A site that mixes aromatic and aliphatic side chains with charged groups and polar loops poses a double problem: a binder has to cover the greasy surface without leaving polar atoms buried and unpaired. Here that site belongs to the bacterial ribosomal silencing factor RsfS, and the binder is a nanobody. All structures and outcomes below are computed, and none has been tested by experiment.

The target sequence is: MNFRNLAKECAGLALTKKAKEILILDIRKLTSITDYFVICNGRSNIHVETIAESIVSKLKGKGIRPLHIEGEKQAQWLLIDYVGVIVHVFYEPTRKFYGLEKLWVEGKKVKFQEGKRKKPKRSSKL

The starting nanobody is: QVQLVESGGGLVQAGGSLRLSCAASGSTSSFILWGWYRQAPGKQRELVAAIISAGIILYADSVKGRFTLSRDNAKNTVYLQMNSLKPEDTAVYYCNVFRNGPYWGQGTQVTVSS

Predicted structure:
């Protein structure tokens, strides 16, 4: 799996857990350390934990394990390091307080594919 | 836990330079963010520059090209080199490390006279 596709998968998993303000940034022109950021919010510390665990658990089932995880104890800002993809899961007020995306002026937004889930055939079962 | 000691603030004329230091005690081998925030009187605290995990360095637009953040791993210290200072840079500068939660220094005053 290339890191662009891994970033999209992380964003999709976050969306399935109702993460808000999901953003993929291509930062390869800003640094050689990593390729992509995936940034999103949870509405509570528990929601942040749920989003992060969904990503880690699902990718673990595919044999993909993070190099490093930080911030699990209080879940105000959880970081999941997949080497070429760094996932940031914020409790929403923490994201606003730290204003992290204000520093990404040069990052290129990557189109998020999950919005292509136009009207699956679920209507008959609802 | 992490304790932070800031130094290097002071009074300087516009166009001048200062170098802030933030020495950490305790483990900083794993952190989400280590950097500098500032707060001017009557304003909200704002991010100036930070090292994000994996060594990625980010700057606020207002300081990009003038300020340089660096880290000395052996001294467990980050530095903020502030060049071409402007009166608008006047603020209390706070060092911050974020791991499972934030750790803040007590702040150092930077005053830039016109």
């Amino acid at each position: 799996m290339n890191f662009r596709n891994l970033a999209k998968e992380c964003a999709g998993l976050a969306l399935t857990k109702k993460a808000k303000e999901i953003l993929i940034l291509d930062i390869r022109k800003l640094t050689s350390i990593t390729d992509y950021f995936v940034i999103c919010n949870g509405r509570s510390n528990i929601h942040v934990e749920t989003i992060a665990e969904s990503i880690v658990s699902k990718l673990k089932g595919k044999g993909i394990r993070p190099l490093h995880i930080e911030g699990e104890k209080q879940a105000q800002w959880l970081l999941i390091d997949y080497v070429g993809v760094i996932v940031h899961v914020f409790y929403e007020p923490t994201r606003k307080f730290y204003g992290l995306e204000k520093l990404w002026v040069e990052g290129k937004k990557v189109k998020f594919q999950e919005g292509k889930r136009k009207k699956p055939k679920r209507s008959s079962k609802l | 836990q992490v304790q932070l000691v800031e130094s290097g603030g002071g009074l300087v004329q516009a166009g001048g330079s200062l170098r802030l230091s933030c020495a950490a005690s305790g483990s900083t081998s794993s952190f989400i963010l280590w950097g500098w925030y500032r707060q001017a009187p009557g304003k909200q605290r704002e991010l100036v520059a930070a090292i994000i995990s994996a060594g990625i360095i980010l700057y606020a637009d207002s300081v990009k090209g003038r300020f340089t953040l660096s880290r000395d791993n052996a001294k467990n210290t980050v530095y903020l080199q502030m060049n071409s200072l402007k009166p608008e840079d006047t603020a209390v500068y706070y060092c911050n490390v974020f791991r499972n939660g934030p750790y803040w220094g007590q702040g150092t005053q930077v005053t830039v006279s016109s």

Residues are numbered sequentially along each chain, not by an antibody scheme. Mutations are always in the nanobody, and each variant is built on and compared with the reference, the best design up to that point.

## Positions 31 and 98

What does F31Y+F98I do to the starting design? It is predicted to be very harmful. In the reference, the binder's F98 in CDR3 rests against target W77 and Y98, while its F31 in CDR1 only grazes target E70. The variant cannot be placed reliably. Losing the ring at 98 is a plausible cause, since isoleucine offers aromatic neighbours no flat face, but the two mutations are not separated.

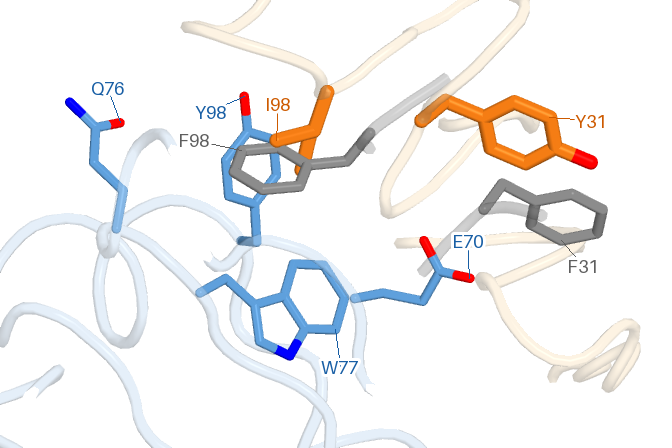
F98I and F31Y near target E70, Q76, W77 and Y98, with old side chains in gray, new ones in orange and target residues in blue. The close-ups each come from a single predicted structure, whose polar contacts are dashed; the text follows the consensus of the predictions, so the two can differ.

## Positions 30 and 98

How does S30R+F98R fare? The predicted effect is strongly negative. The binder's S30 in CDR1 has a hydrogen bond to target E70, and F98 meets the target's aromatic pair. With arginines at both positions, no dependable binding mode emerges. Arginine can stack against rings, but its charge may be costly to bury there.

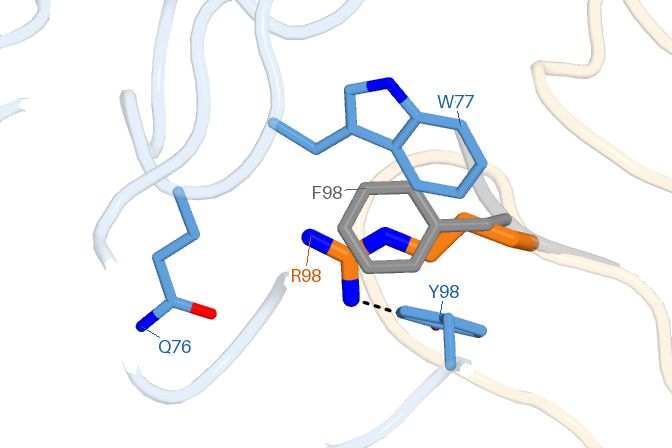
F98R beside target Q76, W77 and Y98.

## Positions 31 and 55

What about F31L+G55D? This pair is predicted to be neutral, and the reference stays. Leucine at 31 makes no consistent contact, and aspartate at 55 in CDR2 skims target I33 much as glycine does. The binder's N100 also stops leaning on target K73. Both mutated positions appear peripheral, which may explain the tolerance.

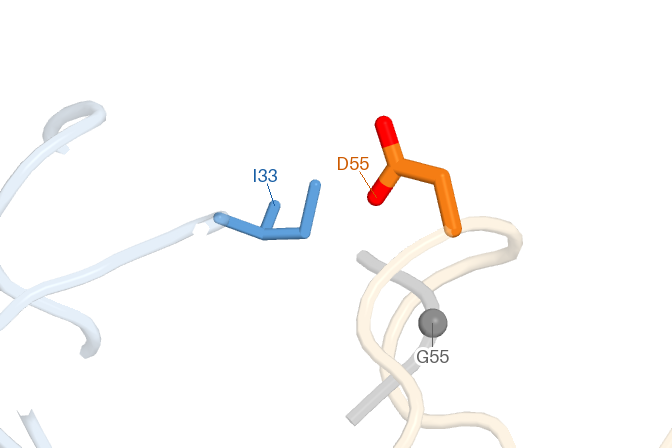
G55D next to target I33.

## Positions 59 and 100

Does Y59L+N100S make a difference? It is predicted to be harmless but brings no gain, so it is not kept. Position 59 in CDR2 only brushes target L103 with either side chain. In CDR3, N100 lies against target K73 and hydrogen-bonds to its backbone, whereas the shorter serine touches target Q74 instead. The new contact may offset the old ones.

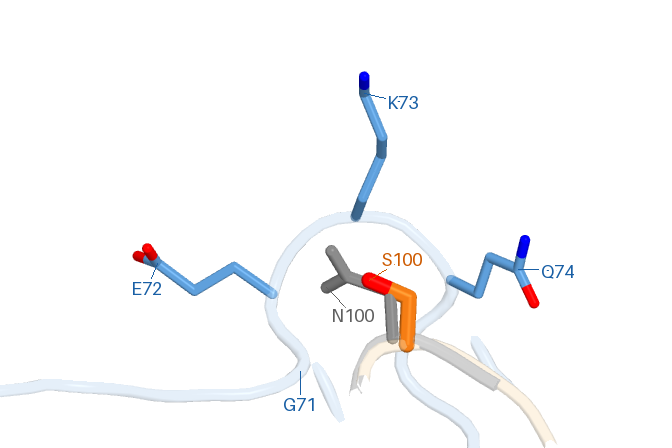
N100S beside the target loop G71, E72, K73 and Q74.

## Positions 33 and 98

What happens with L33A+F98M? The modelled interaction gets weaker. The binder's L33 in CDR1 and its F98 both cover target W77 and Y98, and the variant has no trustworthy pose. Alanine removes bulk and methionine replaces a rigid ring with a flexible chain, so together they probably leave that patch poorly covered.

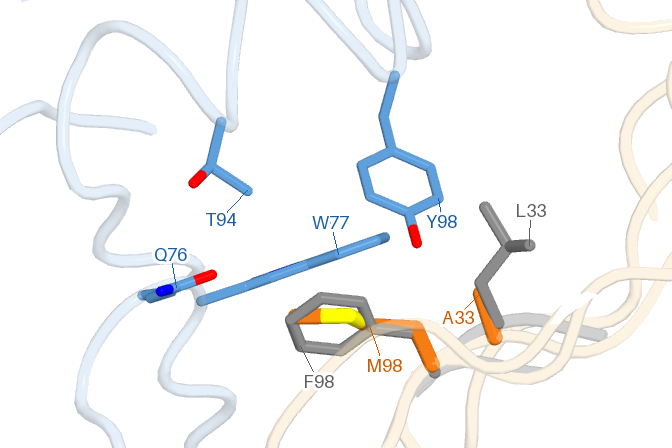
F98M and L33A near target Q76, W77, T94 and Y98.

## Positions 31 and 100

How does F31Y+N100V compare? It is predicted to be deleterious. Tyrosine at 31 remains at the fringe of target E70. Valine at 100 gives up the contact and hydrogen bond with target K73 and touches Q74, while the binder's L33 picks up target L100. Serine makes the same trade at 100 in a neutral variant, so these contacts alone do not explain the decline.

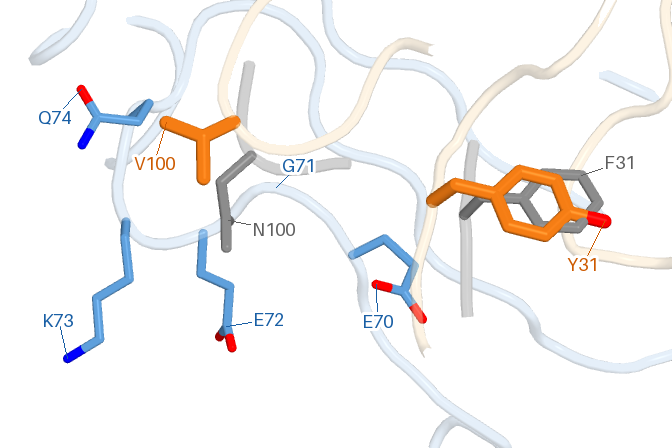
N100V and F31Y near target E70, G71, E72, K73 and Q74.

## Positions 59 and 100

What is the effect of Y59D+N100Q? It is predicted to be beneficial, and this variant becomes the reference. Aspartate at 59 drops tyrosine's marginal contact with target L103. Glutamine at 100 lies along target G71, K73 and Q74 and hydrogen-bonds to the backbone of both K73 and Q74, where asparagine reaches only K73. Its extra methylene probably brings the amide within better reach of the loop, though a contribution from Y59D cannot be excluded.

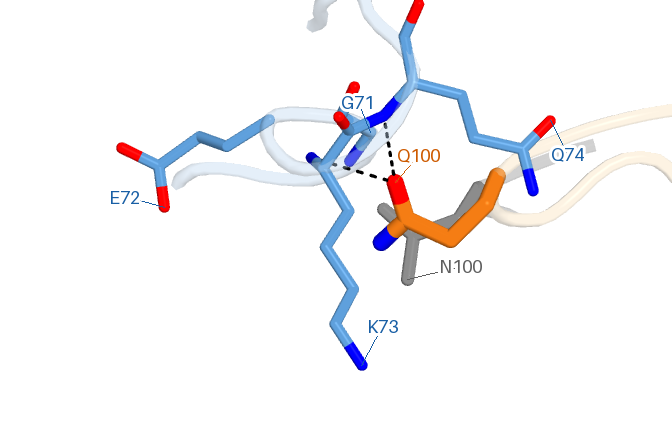
N100Q beside target G71, E72, K73 and Q74.

## Positions 96 and 98

Where does N96V+F98L lead? The modelled interaction gets much weaker. In the reference, the binder's N96 in CDR3 touches and hydrogen-bonds to target Y98, and its F98 nestles among target Q76, W77, T94 and Y98. The variant finds no convincing pose. Valine's side chain cannot hydrogen-bond and leucine has no ring, so either loss could matter.

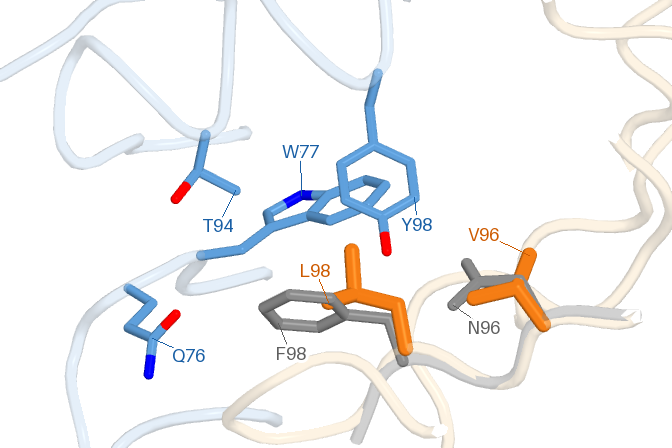
F98L and N96V near target Q76, W77, T94 and Y98, with the variant laid onto the earlier design's pose.

## Positions 30 and 102

What does S30R+P102K bring? The predicted effect is strongly negative. Arginine at 30 turns the hydrogen bond with target E70 into a salt bridge, and lysine at 102 in CDR3 reaches target Y98, which proline hardly meets. However, the binder's Q100 loses target G71 and its original hydrogen bonds to the K73 and Q74 backbone, gaining a bond to Q74 through its own backbone. Removing the proline may loosen CDR3, or the arginine may shift the fit.

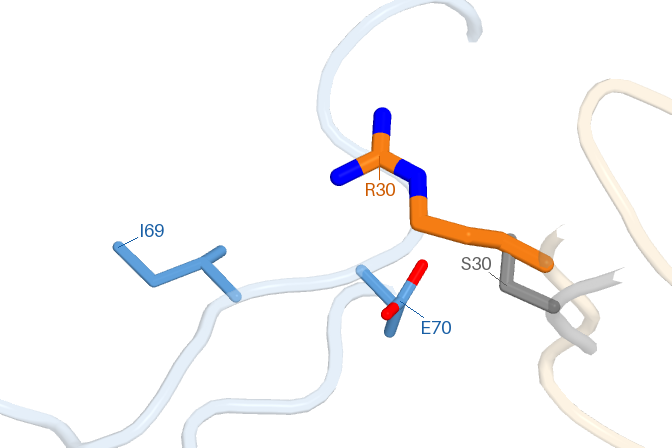
S30R beside target I69 and E70.

## Positions 53 and 56

How does CDR2 respond to S53D+I56F? The pair is predicted to be harmful. Serine at 53 only grazes target L79, while aspartate presses against it and hydrogen-bonds to target H68, but also sits near the like charge of target D81. Phenylalanine at 56 keeps target F37 and trades I33 and T34 for T31 and L103. Repulsion or a poorer fit at 56 may outweigh the gains, which include a salt bridge from the binder's R99 to target E70.

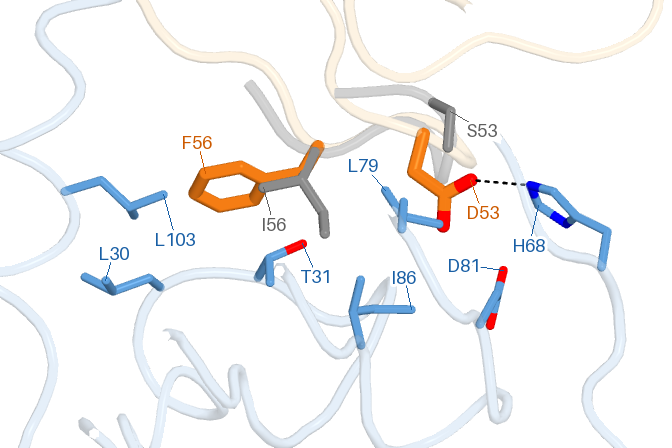
I56F and S53D near target L30, T31, H68, L79, D81, I86 and L103.

## Positions 31 and 59

Does F31N+D59V matter? Yes, it is predicted to be deleterious. Asparagine at 31 loses a faint contact with target E70, and neither residue at 59 touches the target consistently. The binder's S30 also loses its hydrogen bond to target E70. These small changes offer no clear explanation.

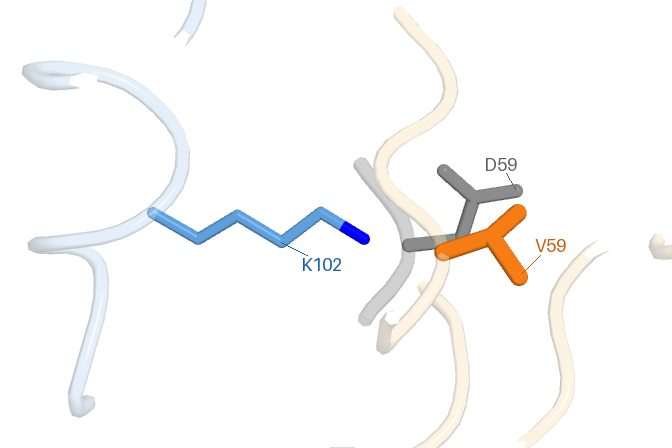
D59V with target K102.

## Positions 33 and 54

What comes of L33W+A54P? The modelled interaction gets stronger, and both mutations enter the reference. Tryptophan at 33 keeps leucine's contacts with target W77 and Y98 and extends to target L100 and L103. Proline at 54 in CDR2 settles against target I33, which alanine only skims. The broad indole probably fills more of the hydrophobic surface, and proline may also stiffen its loop. The gain comes despite the loss of the hydrogen bond from the binder's S30 to target E70.

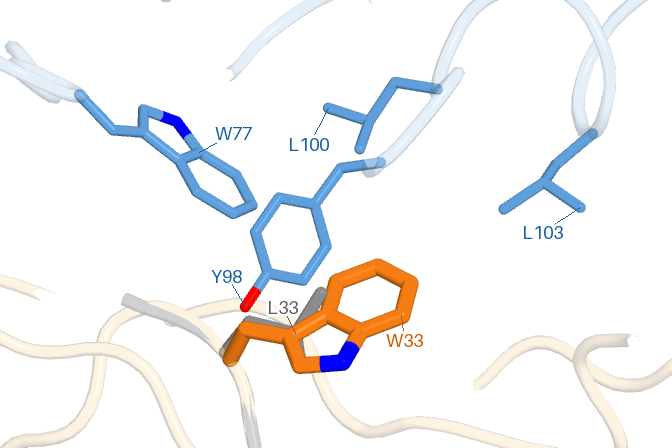
L33W among target W77, Y98, L100 and L103.

## Positions 56 and 98

How is I56L+F98I received? It is predicted to be severely harmful. In the reference, the binder's I56 fits against target T31, I33, F37 and W104, and F98 holds its usual place. The variant yields no credible pose. Every replacement of F98 has ended this way, which suggests that the ring matters and makes I56L hard to judge.

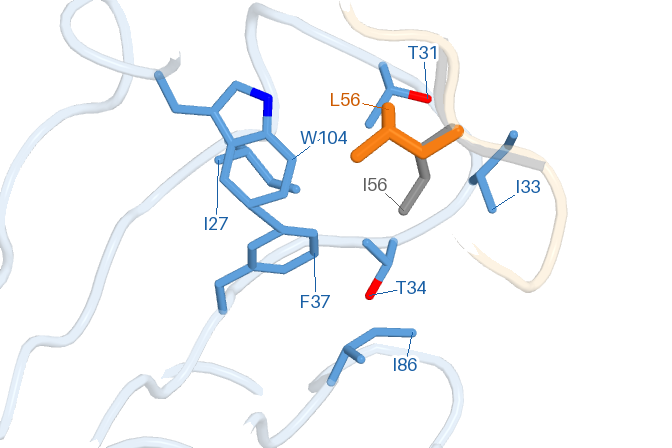
I56L near target I27, T31, I33, T34, F37, I86 and W104.

## Positions 33 and 56

What follows from W33Y+I56W? The predicted effect is negative and large. Tyrosine at 33 still meets target W77, Y98 and L100 but falls short of L103. Tryptophan at 56 retains target T31, F37 and W104 but loses I33. One side chain may be too small for its space and the other too bulky.

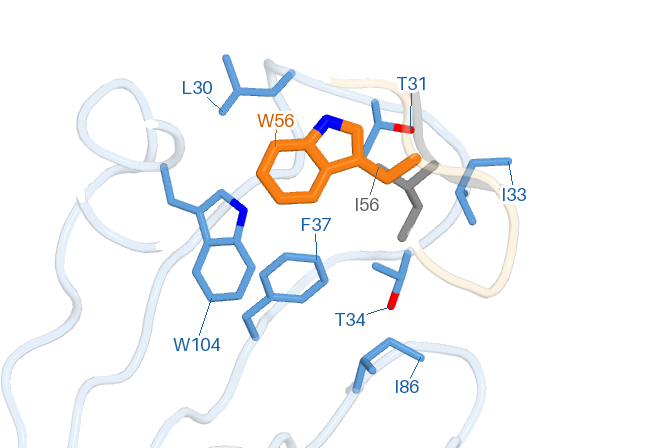
I56W near target L30, T31, I33, T34, F37, I86 and W104.

## Positions 32 and 53

What does I32M+S53T change? The modelled interaction weakens sharply. Methionine at 32 in CDR1 touches the same target residues as isoleucine: E70, W77 and L79. Threonine at 53 rests on target L79 but lacks the hydrogen bond to E70 that serine makes in this reference. Further off, the binder's F98 loses target T94, and its Q100 loses target G71 and the bond to the K73 backbone. Modest changes of shape here may unsettle the whole fit.

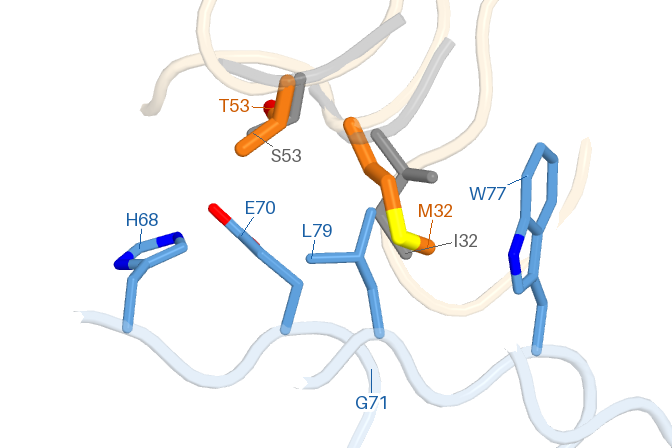
I32M and S53T near target H68, E70, G71, W77 and L79.

## Positions 56 and 58

And I56W+L58M? This pair is predicted to be deleterious. Tryptophan at 56 gains target L30 but loses I33 and W104. Methionine at 58 in CDR2 keeps target L103 but lacks leucine's contact with target W104. Neither now covers that tryptophan, and each aromatic tried at 56 has lost target I33, hinting that a compact side chain fits better.

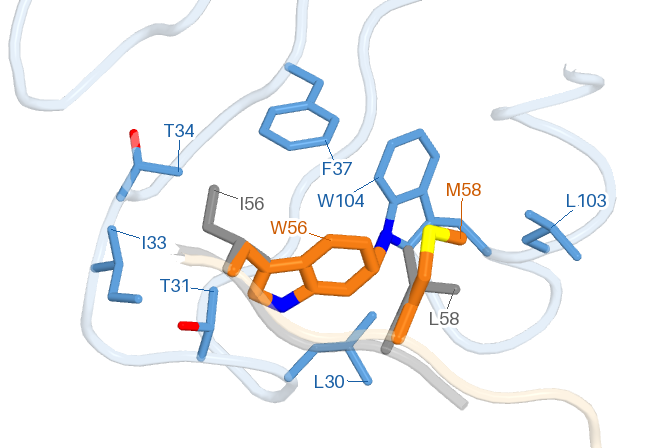
I56W and L58M near target L30, T31, I33, T34, F37, L103 and W104.

## Positions 30 and 101

What is the result of S30G+G101S? It is predicted to be helpful, and the variant becomes the reference. Position 30 only grazes target E70 before and after. Serine at 101 in CDR3 lightly touches target Q74 as well as Q76, which glycine already brushes. Elsewhere, the binder's S53 gains a hydrogen bond to target H68. The direct contacts explain little, and altered loop flexibility may be responsible.

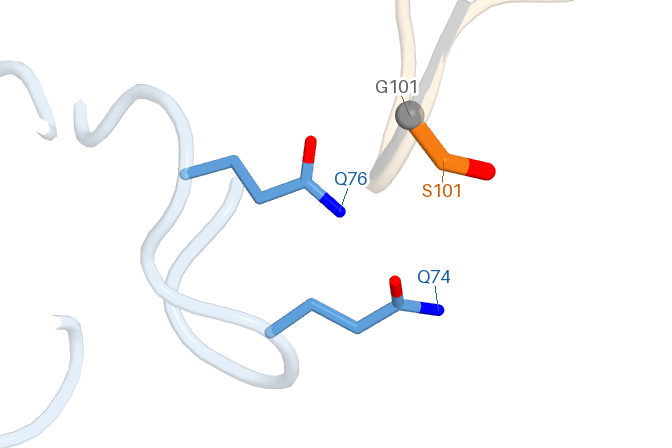
G101S beside target Q74 and Q76.

## Positions 55 and 58

How does G55R+L58R perform? The predicted effect is strongly negative, so the reference stands. Arginine at 55 lies against target I33 and forms a salt bridge with target D81. Arginine at 58 keeps leucine's contacts with target L103 and W104, adding a hydrogen bond to the L103 backbone and a salt bridge with target E106. Yet the binder's P54 loses target I33, and its I56 loses target T31. The new charge pairs may not repay the disturbed packing and the cost of shedding water.

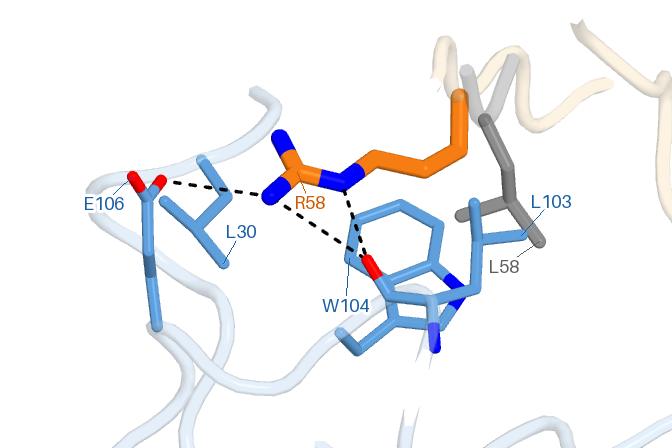
L58R near target L30, L103, W104 and E106.

## The resulting design

The best design carries Y59D+N100Q, L33W+A54P and S30G+G101S. It is predicted to be far better than the start, with a confidently modelled interface.

Its sequence is: QVQLVESGGGLVQAGGSLRLSCAASGSTSGFIWWGWYRQAPGKQRELVAAIISPGIILDADSVKGRFTLSRDNAKNTVYLQMNSLKPEDTAVYYCNVFRQSPYWGQGTQVTVSS

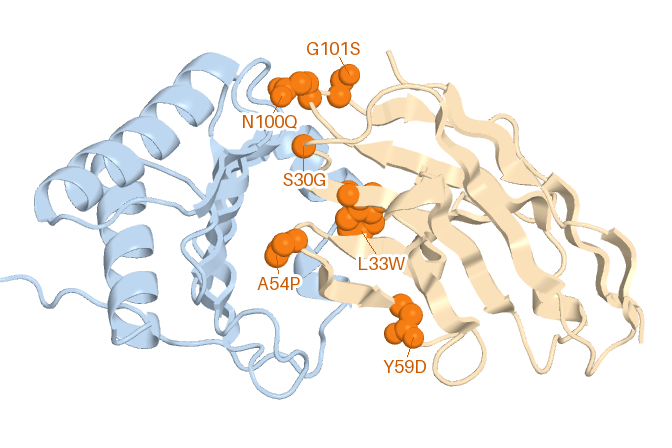
The whole final complex, with the target in pale blue, the binder in pale orange and side chains that differ from the start as orange spheres.

## What the target asks of a binder

The predictions favor broad aromatic coverage of the hydrophobic surface formed by target W77, Y98, L100 and L103. The binder supplies this with W33 and F98, flanked by I32 against target W77 and L79, and by N96 hydrogen-bonding to target Y98. From the framework, the binder's Y37 and W104 meet target F97, and its L47 meets target L103.

Around target I33, F37 and W104, the predictions favor compact nonpolar side chains in CDR2: I52, P54, I56 and L58. At the polar edges they favor uncharged hydrogen-bonding groups, with the binder's S53 meeting target H68 and its Q100 reaching the backbone of target K73 and Q74. Binder positions 30, 31, 59 and 101 make little direct contact, although changes there are not always free.

Because mutations come in pairs, each preference is an inference. The predictions argue against replacing the binder's F98, placing large rings at 56, putting an acid near target D81 from position 53, and adding arginines for salt bridges at the expense of existing packing and hydrogen bonds.